Researcher: The target is an antitoxin VbhA domain-containing protein from Caenispirillum salinarum, possibly just one domain of it: MAESDDERPIDLEAAMLDPTTVFDDPTEVAAHAHLTVQQKRAILERWKRSAEARSASNEVTREEAERARGHLSRVELAEGLIDRPNPLD

The starting binder is a nanobody, numbered sequentially along its chain: QVQLVESGGGLVQAGDSLRLSCAASGRYFSRLLLGWFRQAPGKERERVASISRSGGSTDYADSVKGRFTISRDNAKRTLYLQMNTLKPEDTAVYYCAALVGFKWKYWGQGTQVTVSS

Folding the sequences together gives this model.
């Protein structure tokens, strides 16, 4: 494969299907050194929509609904982090 | 990519018990919300039970509450449904499923449970 271990790719396909399978918290997306800003926005937008759906779903457990609800505010925090010119450099 | 395969279905009499298993392949099993669904002839598929990623929280349809128990073993990548006090109304094809994103994306092929009176 063309990808190296030092640039071990985030499983972008999995992250785009369900970010919670790859990340524990939305701010991990914003802080990720090897995602482009566009990839970060796409993943966070997917996370937001997933969390909205799960928080409102009657097909999930209370634990999952609460987890999703908690992630909504964390997605907004993460979006703010990538939207600001940040001296992360 | 998750593949799910159910087993344990069969023909039983009312009052009997059955245990369904769902073997999973794939990388993210322990991070997925899982559930059991069923579809009886002529009816829409309905959720039977769901279980959190850790197994610490469960939810059941009213029709099975107190009789069915969902559980998971993340080390074995297996989901279970213990079905006690079976009734003819429980006759259906039972499916295991995994929630990915905002929909139940991965499904097994189903296992038939038939409960005779």
């Amino acid at each position: 494969m063309a990808e190296s271990d030092d640039e071990r790719p985030i499983d972008l396909e999995a992250a785009m299907l369900d970010p919670t399978t790859v990340f524990d918290d939305p701010t991990e997306v914003a802080a990720h050194a090897h995602l482009t800003v566009q990839q970060k926005r796409a993943i966070l937008e997917r996370w937001k929509r997933s969390a909205e759906a799960r928080s409102a779903s009657n097909e999930v457990t209370r634990e999952e609904a609460e987890r999703a609800r908690g992630h909504l505010s964390r997605v907004e925090l993460a979006e703010g982090l990538i939207d600001r010119p940040n001296p992360l450099d | 990519q998750v593949q799910l395969v159910e087993s344990g279905g069969g023909l039983v009499q009312a009052g009997d018990s059955l245990r369904l298993s769902c073997a999973a392949s794939g990388r993210y099993f322990s991070r997925l919300l899982l559930g059991w669904f069923r579809q009886a002839p002529g009816k829409e598929r309905e959720r039977v039970a769901s279980i959190s990623r850790s197994g610490g929280s469960t939810d059941y349809a009213d029709s099975v509450k107190g009789r069915f128990t969902i559980s998971r073993d993340n080390a074995k990548r297996t989901l279970y449904l213990q079905m006690n006090t079976l009734k003819p109304e429980d006759t259906a094809v039972y499916y295991c499923a995994a929630l990915v994103g905002f929909k139940w994306k991965y499904w097994g092929q189903g296992t038939q449970v038939t409960v005779s009176s």

Where does it sit?

Modeller: On a surface of helices and loops that includes the target's Leu17 to Asp24, Arg46 to Arg54 and Glu59 to Arg67. All structures and binding effects here are computed, not measured, and may be mistaken. Each design is compared with the baseline, the best one so far.

Researcher: The binder's Leu33, in CDR1, rests against the target's Val60 and Glu64, and its Lys105, in CDR3, against Leu17. What does Leu33→Gln + Lys105→Arg do to binding?

Modeller: It strengthens predicted binding and becomes the baseline. Gln33 keeps the packing and adds hydrogen bonds to the backbone of the target's Glu59 and Thr61, while Arg105 stays on Leu17. An amide plausibly suits that exposed backbone, but the two substitutions come together, so neither can take the credit.

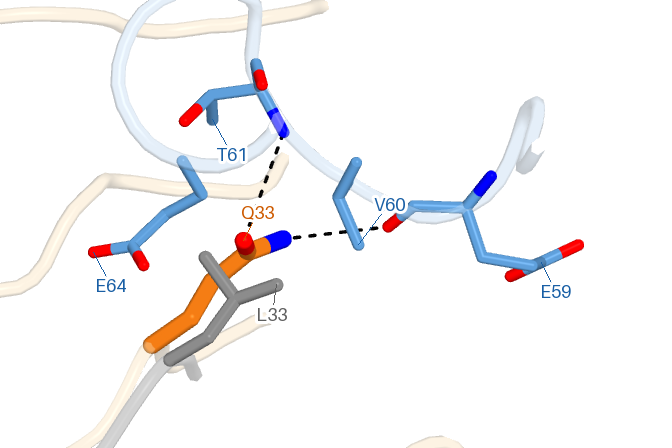
Leu33→Gln beside the target's Glu59, Val60, Thr61 and Glu64, with the old side chain gray, the new one orange and target residues blue. Each close-up shows one of several predicted models, with close polar atoms joined by dashes; the text counts only contacts that most of the models share.

Researcher: Val100 in CDR3 touches the target's Leu17. Does Val100→Phe bring about stronger binding than the baseline's?

Modeller: No, predicted binding weakens. The ring also reaches the target's Ala14, Asp18 and Thr21, but the binder's Arg105 loses Leu17. The extra bulk may disturb neighbouring contacts.

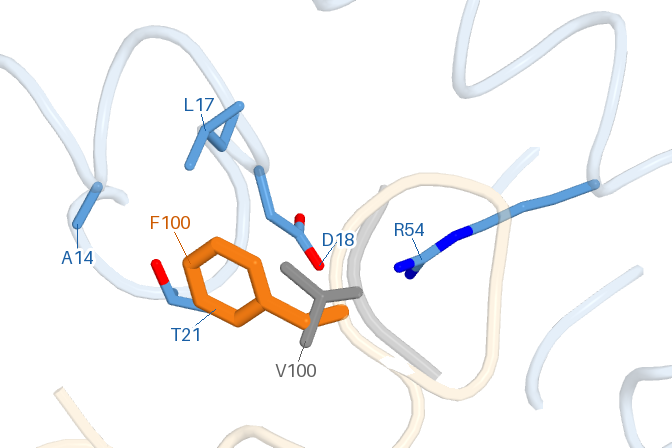
Val100→Phe with the target's Ala14, Leu17, Asp18 and Thr21.

Researcher: In CDR2, Ile51 grazes the target's Thr61, while Arg53 hydrogen-bonds to Thr20, forms a salt bridge with Glu64 and lies against Arg67. Can you tell me whether Ile51→Leu + Arg53→Lys damages the interface?

Modeller: Yes, predicted binding suffers badly, and no reliable bound arrangement emerges. Lysine may be unable to reproduce arginine's spread of hydrogen bonds, though Leu51 could also be responsible.

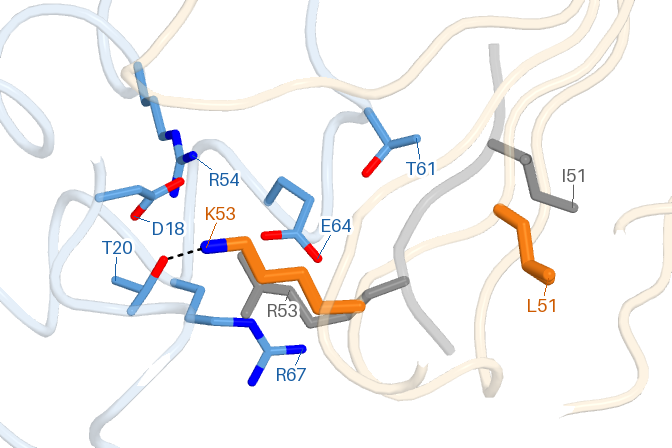
Ile51→Leu + Arg53→Lys near the target's Thr20, Thr61, Glu64 and Arg67.

Researcher: Trp104 in CDR3 hydrogen-bonds to the target's Glu59. What does Trp104→Tyr do?

Modeller: It improves predicted binding and is carried forward. Tyr104 hardly meets Glu59, but the binder's Gln33 gains contact with Thr61, and its Gly56 a backbone hydrogen bond to Glu63. Perhaps the smaller ring lets the other loops settle closer.

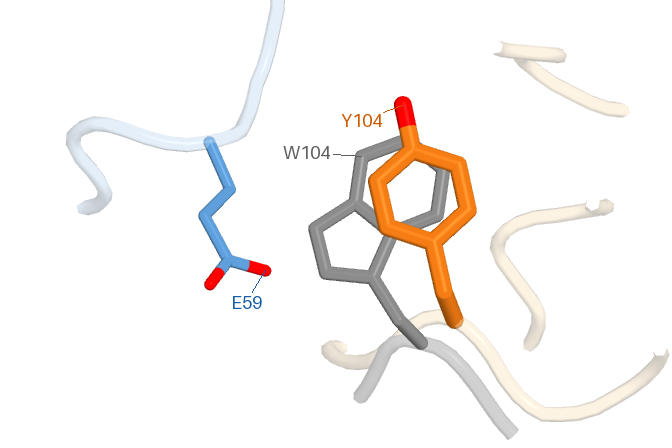
Trp104→Tyr beside the target's Glu59.

Researcher: The binder's Gln33 now hydrogen-bonds to the target's Glu59 backbone and to Thr61, and packs against Val60 and Glu64. Does Gln33→Glu bind more strongly?

Modeller: No, binding is expected to weaken. Glutamate lacks the amide's hydrogen donor, and the bond to Glu59 disappears. It also puts negative charge near Glu64, which may explain why the binder's Ser52 and Arg53 lose contacts there.

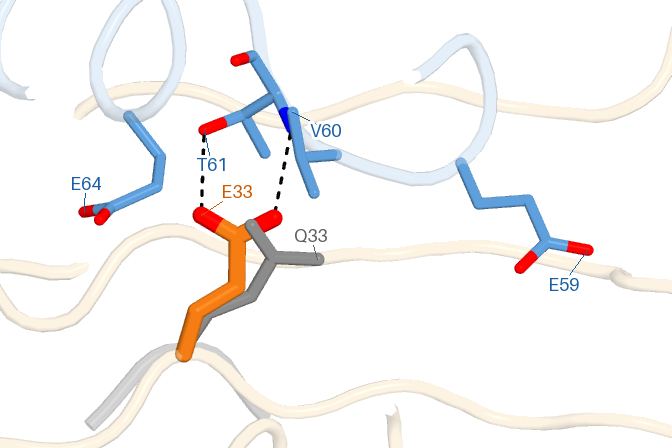
Gln33→Glu with the target's Glu59, Val60, Thr61 and Glu64.

Researcher: Ser52 in CDR2 hydrogen-bonds to the target's Glu63 and fits against Glu64. Does Ser52→Gly damage the interface?

Modeller: Yes, binding likely suffers. Glycine only brushes Thr61 and Glu63, and the binder's Gly56 and Ser57 lose backbone hydrogen bonds to Glu63. The hydroxyl seems to help hold this loop around the carboxylate.

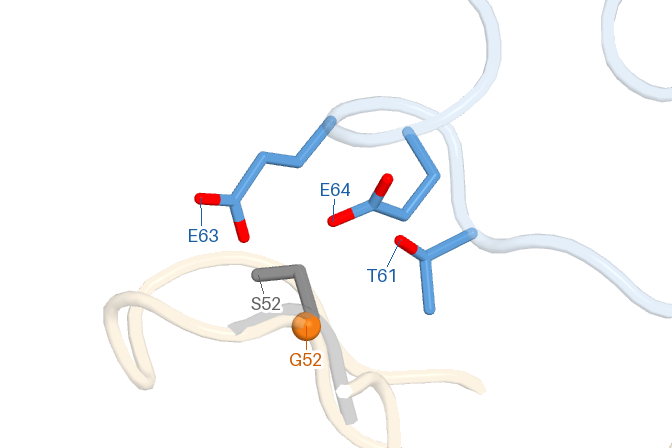
Ser52→Gly near the target's Thr61, Glu63 and Glu64.

Researcher: Arg31 in CDR1 hydrogen-bonds to the backbone of the target's Thr20 and Thr21 and pairs with Asp24. What does Arg31→Lys do?

Modeller: Nothing notable; predicted binding holds steady, and the baseline keeps arginine. Lysine drops the backbone bonds but retains the salt bridge and the packing on Thr21, which may be what matters here.

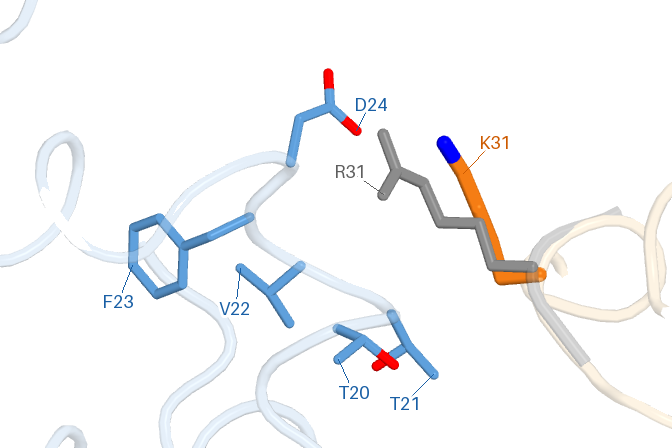
Arg31→Lys with the target's Thr20, Thr21 and Asp24.

Researcher: Leu99 in CDR3 makes only glancing contact with the target's Asp18, Arg54, Glu59 and Val60. Does Leu99→Arg give stronger binding?

Modeller: No, predicted binding weakens sharply, and the binder cannot be placed with confidence. A positive charge crowded against Arg54 is a possible cause, despite the acidic residues nearby.

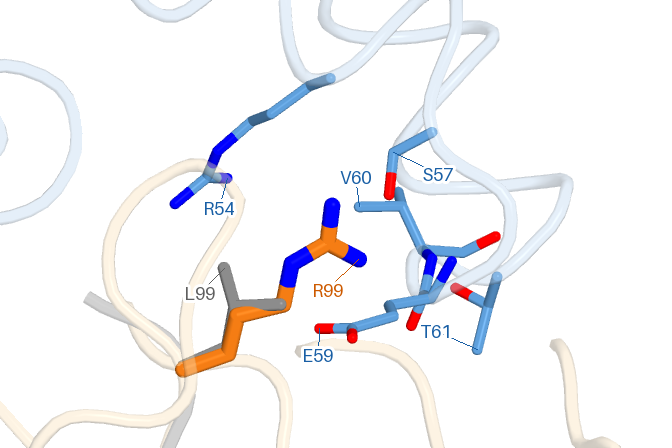
Leu99→Arg laid onto the earlier design's pose, near the target's Arg54, Glu59 and Val60.

Researcher: At that same loosely touching leucine, does Leu99→Tyr harm the interface?

Modeller: No, it likely benefits binding, and it joins the baseline. Tyr99 packs against the target's Arg54 and Val60, while the binder's Val100 and Phe102 pick up Asp18 and Arg49. An uncharged ring probably fills the space leucine leaves, and aromatic faces stack well on arginine.

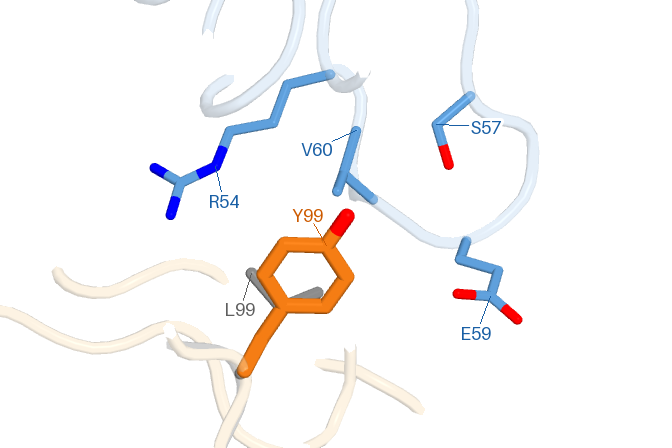
Leu99→Tyr with the target's Arg54, Glu59 and Val60.

Researcher: With Tyr99 in place, the binder's Gln33 still bonds to the target's Glu59 and Thr61. What does Gln33→Glu do now?

Modeller: It again weakens predicted binding, so glutamine stays. The bond to the Glu59 backbone goes, and the binder's Ser52 and Arg53 again lose contacts with Glu64, consistent with repulsion between the two glutamates.

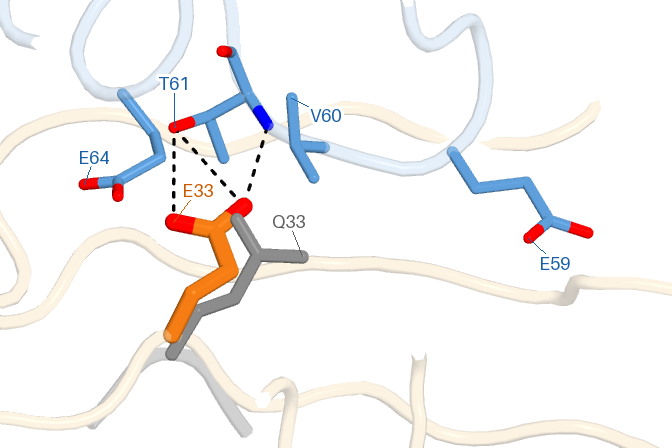
Gln33→Glu beside the target's Glu59, Thr61 and Glu64.

Researcher: The binder's Arg105 lies against the target's Leu17. Does Arg105→Tyr bring stronger binding?

Modeller: No; predicted binding matches the baseline, which is unchanged. Tyrosine covers Leu17 too, suggesting that this position supplies packing and needs no charge.

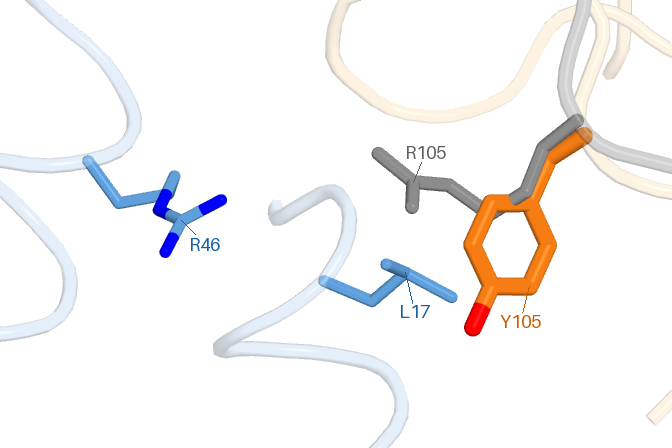
Arg105→Tyr near the target's Leu17 and Arg46.

Researcher: Back to the binder's Ser52, with its hydrogen bond to the target's Glu63. Would Ser52→His damage the interface?

Modeller: Yes, predicted binding falls steeply. Histidine bonds to Glu64 instead, while the binder's Arg53 loses its backbone bond and packing there, and Gln33 loses its bond to Glu59. The ring is probably too large for this spot.

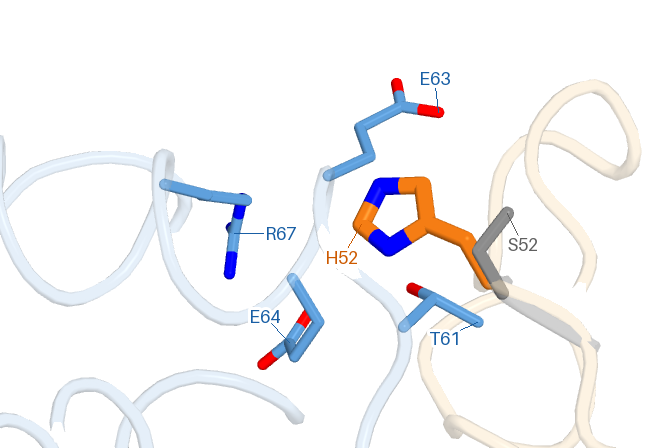
Ser52→His with the target's Thr61, Glu63 and Glu64.

Researcher: The binder's Ser57, also in CDR2, hydrogen-bonds to the target's Thr61 and Glu63. What does Ser57→Tyr do?

Modeller: It greatly weakens predicted binding. Tyrosine leans on Arg62 and Glu63 without making those bonds, and the binder's Ser52, Gly56 and Arg53 also lose contacts. Its bulk may prop the loop away.

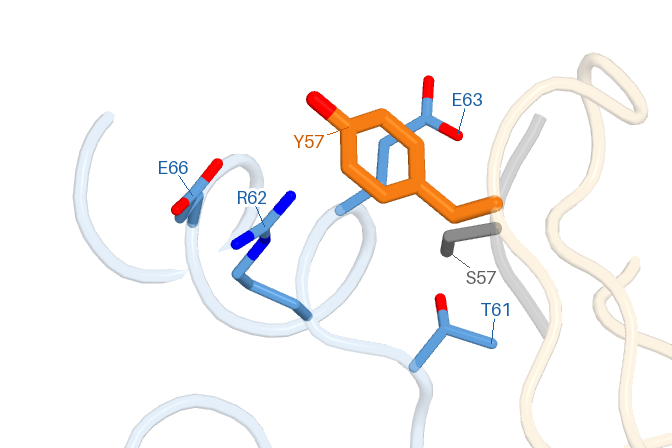
Ser57→Tyr with the target's Thr61, Arg62 and Glu63.

Researcher: Gly101 in CDR3 hydrogen-bonds through its backbone to the target's Asp18 and Arg54. Does Gly101→Gln strengthen binding?

Modeller: No, modelled binding weakens. Both bonds survive, but the side chain adds no contact, and the binder's Phe102 comes off Arg46. The loop may need glycine's compactness or flexibility, though the contacts don't settle that.

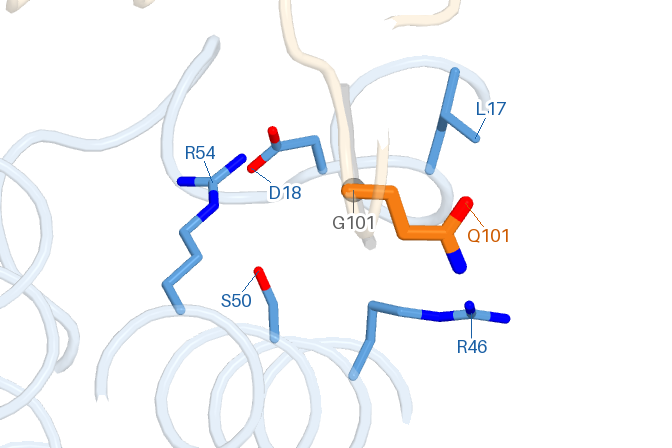
Gly101→Gln among the target's Asp18, Arg46 and Arg54.

Researcher: The binder's Tyr104 only skims the target's Glu59. Does Tyr104→Arg hurt the interface?

Modeller: Yes, predicted binding suffers severely, with no dependable placement of the binder. So faint a contact doesn't explain that; an aromatic ring here may support the shape of CDR3.

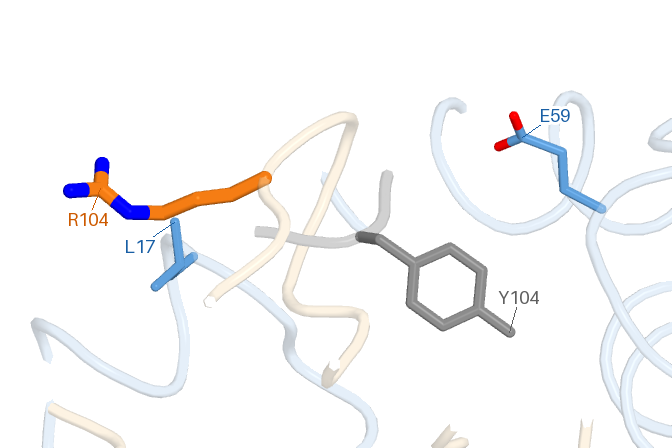
Tyr104→Arg laid onto the earlier design's pose, near the target's Leu17 and Glu59.

Researcher: In CDR2, Ser52 bonds to the target's Glu63, and Asp59 rests on the target's Thr61. What does Ser52→Thr + Asp59→Ser do?

Modeller: It weakens predicted binding by a wide margin. Both new residues touch Thr61, but Thr52 makes no bond to Glu63, and the binder's Gln33 loses its hydrogen bonds to Glu59 and Thr61. Threonine's extra methyl may crowd the site, though this pair alone can't show that.

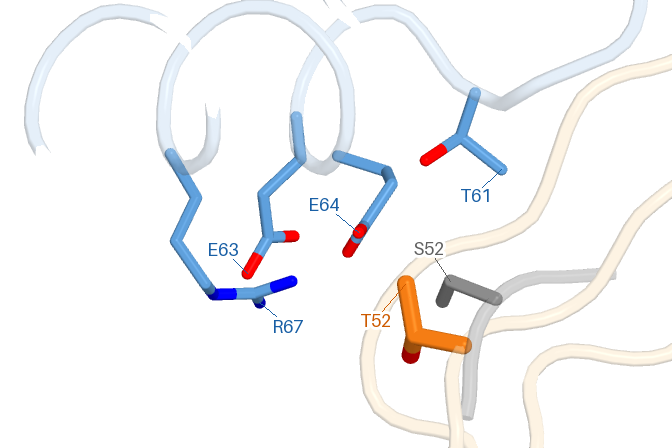
Ser52→Thr near the target's Thr61, Glu63 and Glu64.

Researcher: Does Asp59→Ser alone, at that binder contact with the target's Thr61, give stronger binding?

Modeller: No; predicted binding is about level, and the baseline stands. The new serine has no stable contact with the target, so the aspartate's packing seems dispensable. That points to Thr52 as the main problem in the pair.

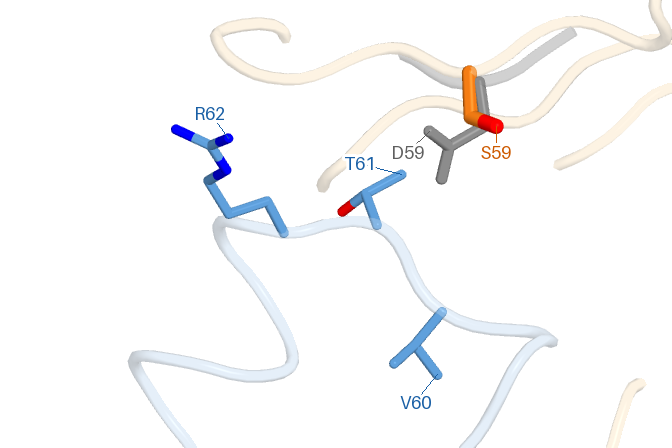
Asp59→Ser near the target's Val60, Thr61 and Arg62.

Researcher: Which design is best overall?

Modeller: The one with Leu33→Gln + Leu99→Tyr + Trp104→Tyr + Lys105→Arg, which has a confidently modelled interface and is predicted to bind far better than the start: QVQLVESGGGLVQAGDSLRLSCAASGRYFSRLQLGWFRQAPGKERERVASISRSGGSTDYADSVKGRFTISRDNAKRTLYLQMNTLKPEDTAVYYCAAYVGFKYRYWGQGTQVTVSS

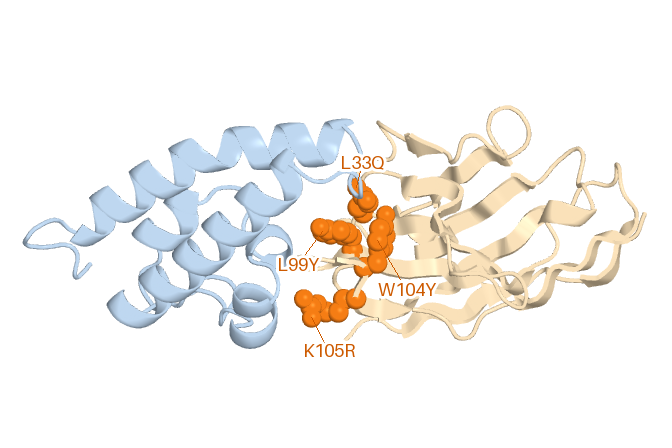
The whole final complex, with the target pale blue, the binder pale orange and side chains that differ from the start as orange spheres.

Researcher: What does this target want from a binder?

Modeller: Along its acidic Glu59 to Glu64 stretch, the predictions favor close-fitting hydrogen-bond partners: a neutral amide at binder position 33 and serines at 52 and 57. Arg53, which links the target's Thr20 and Glu64, looks worth keeping, although it is never changed alone.

In CDR3 they favor tyrosine at 99 against the target's Arg54 and Val60, compact Val100 and Gly101 by Leu17 and Asp18, and tyrosine at 104. The binder's Tyr28 and Phe102 add packing, but no design varies them. There is more freedom at binder position 31, where either arginine or lysine pairs with Asp24, and at 59 and 105.

The predictions argue against negative charge at binder position 33, arginine at 99 or 104, added bulk at 52, 57, 100 or 101, and removing the hydroxyl at 52.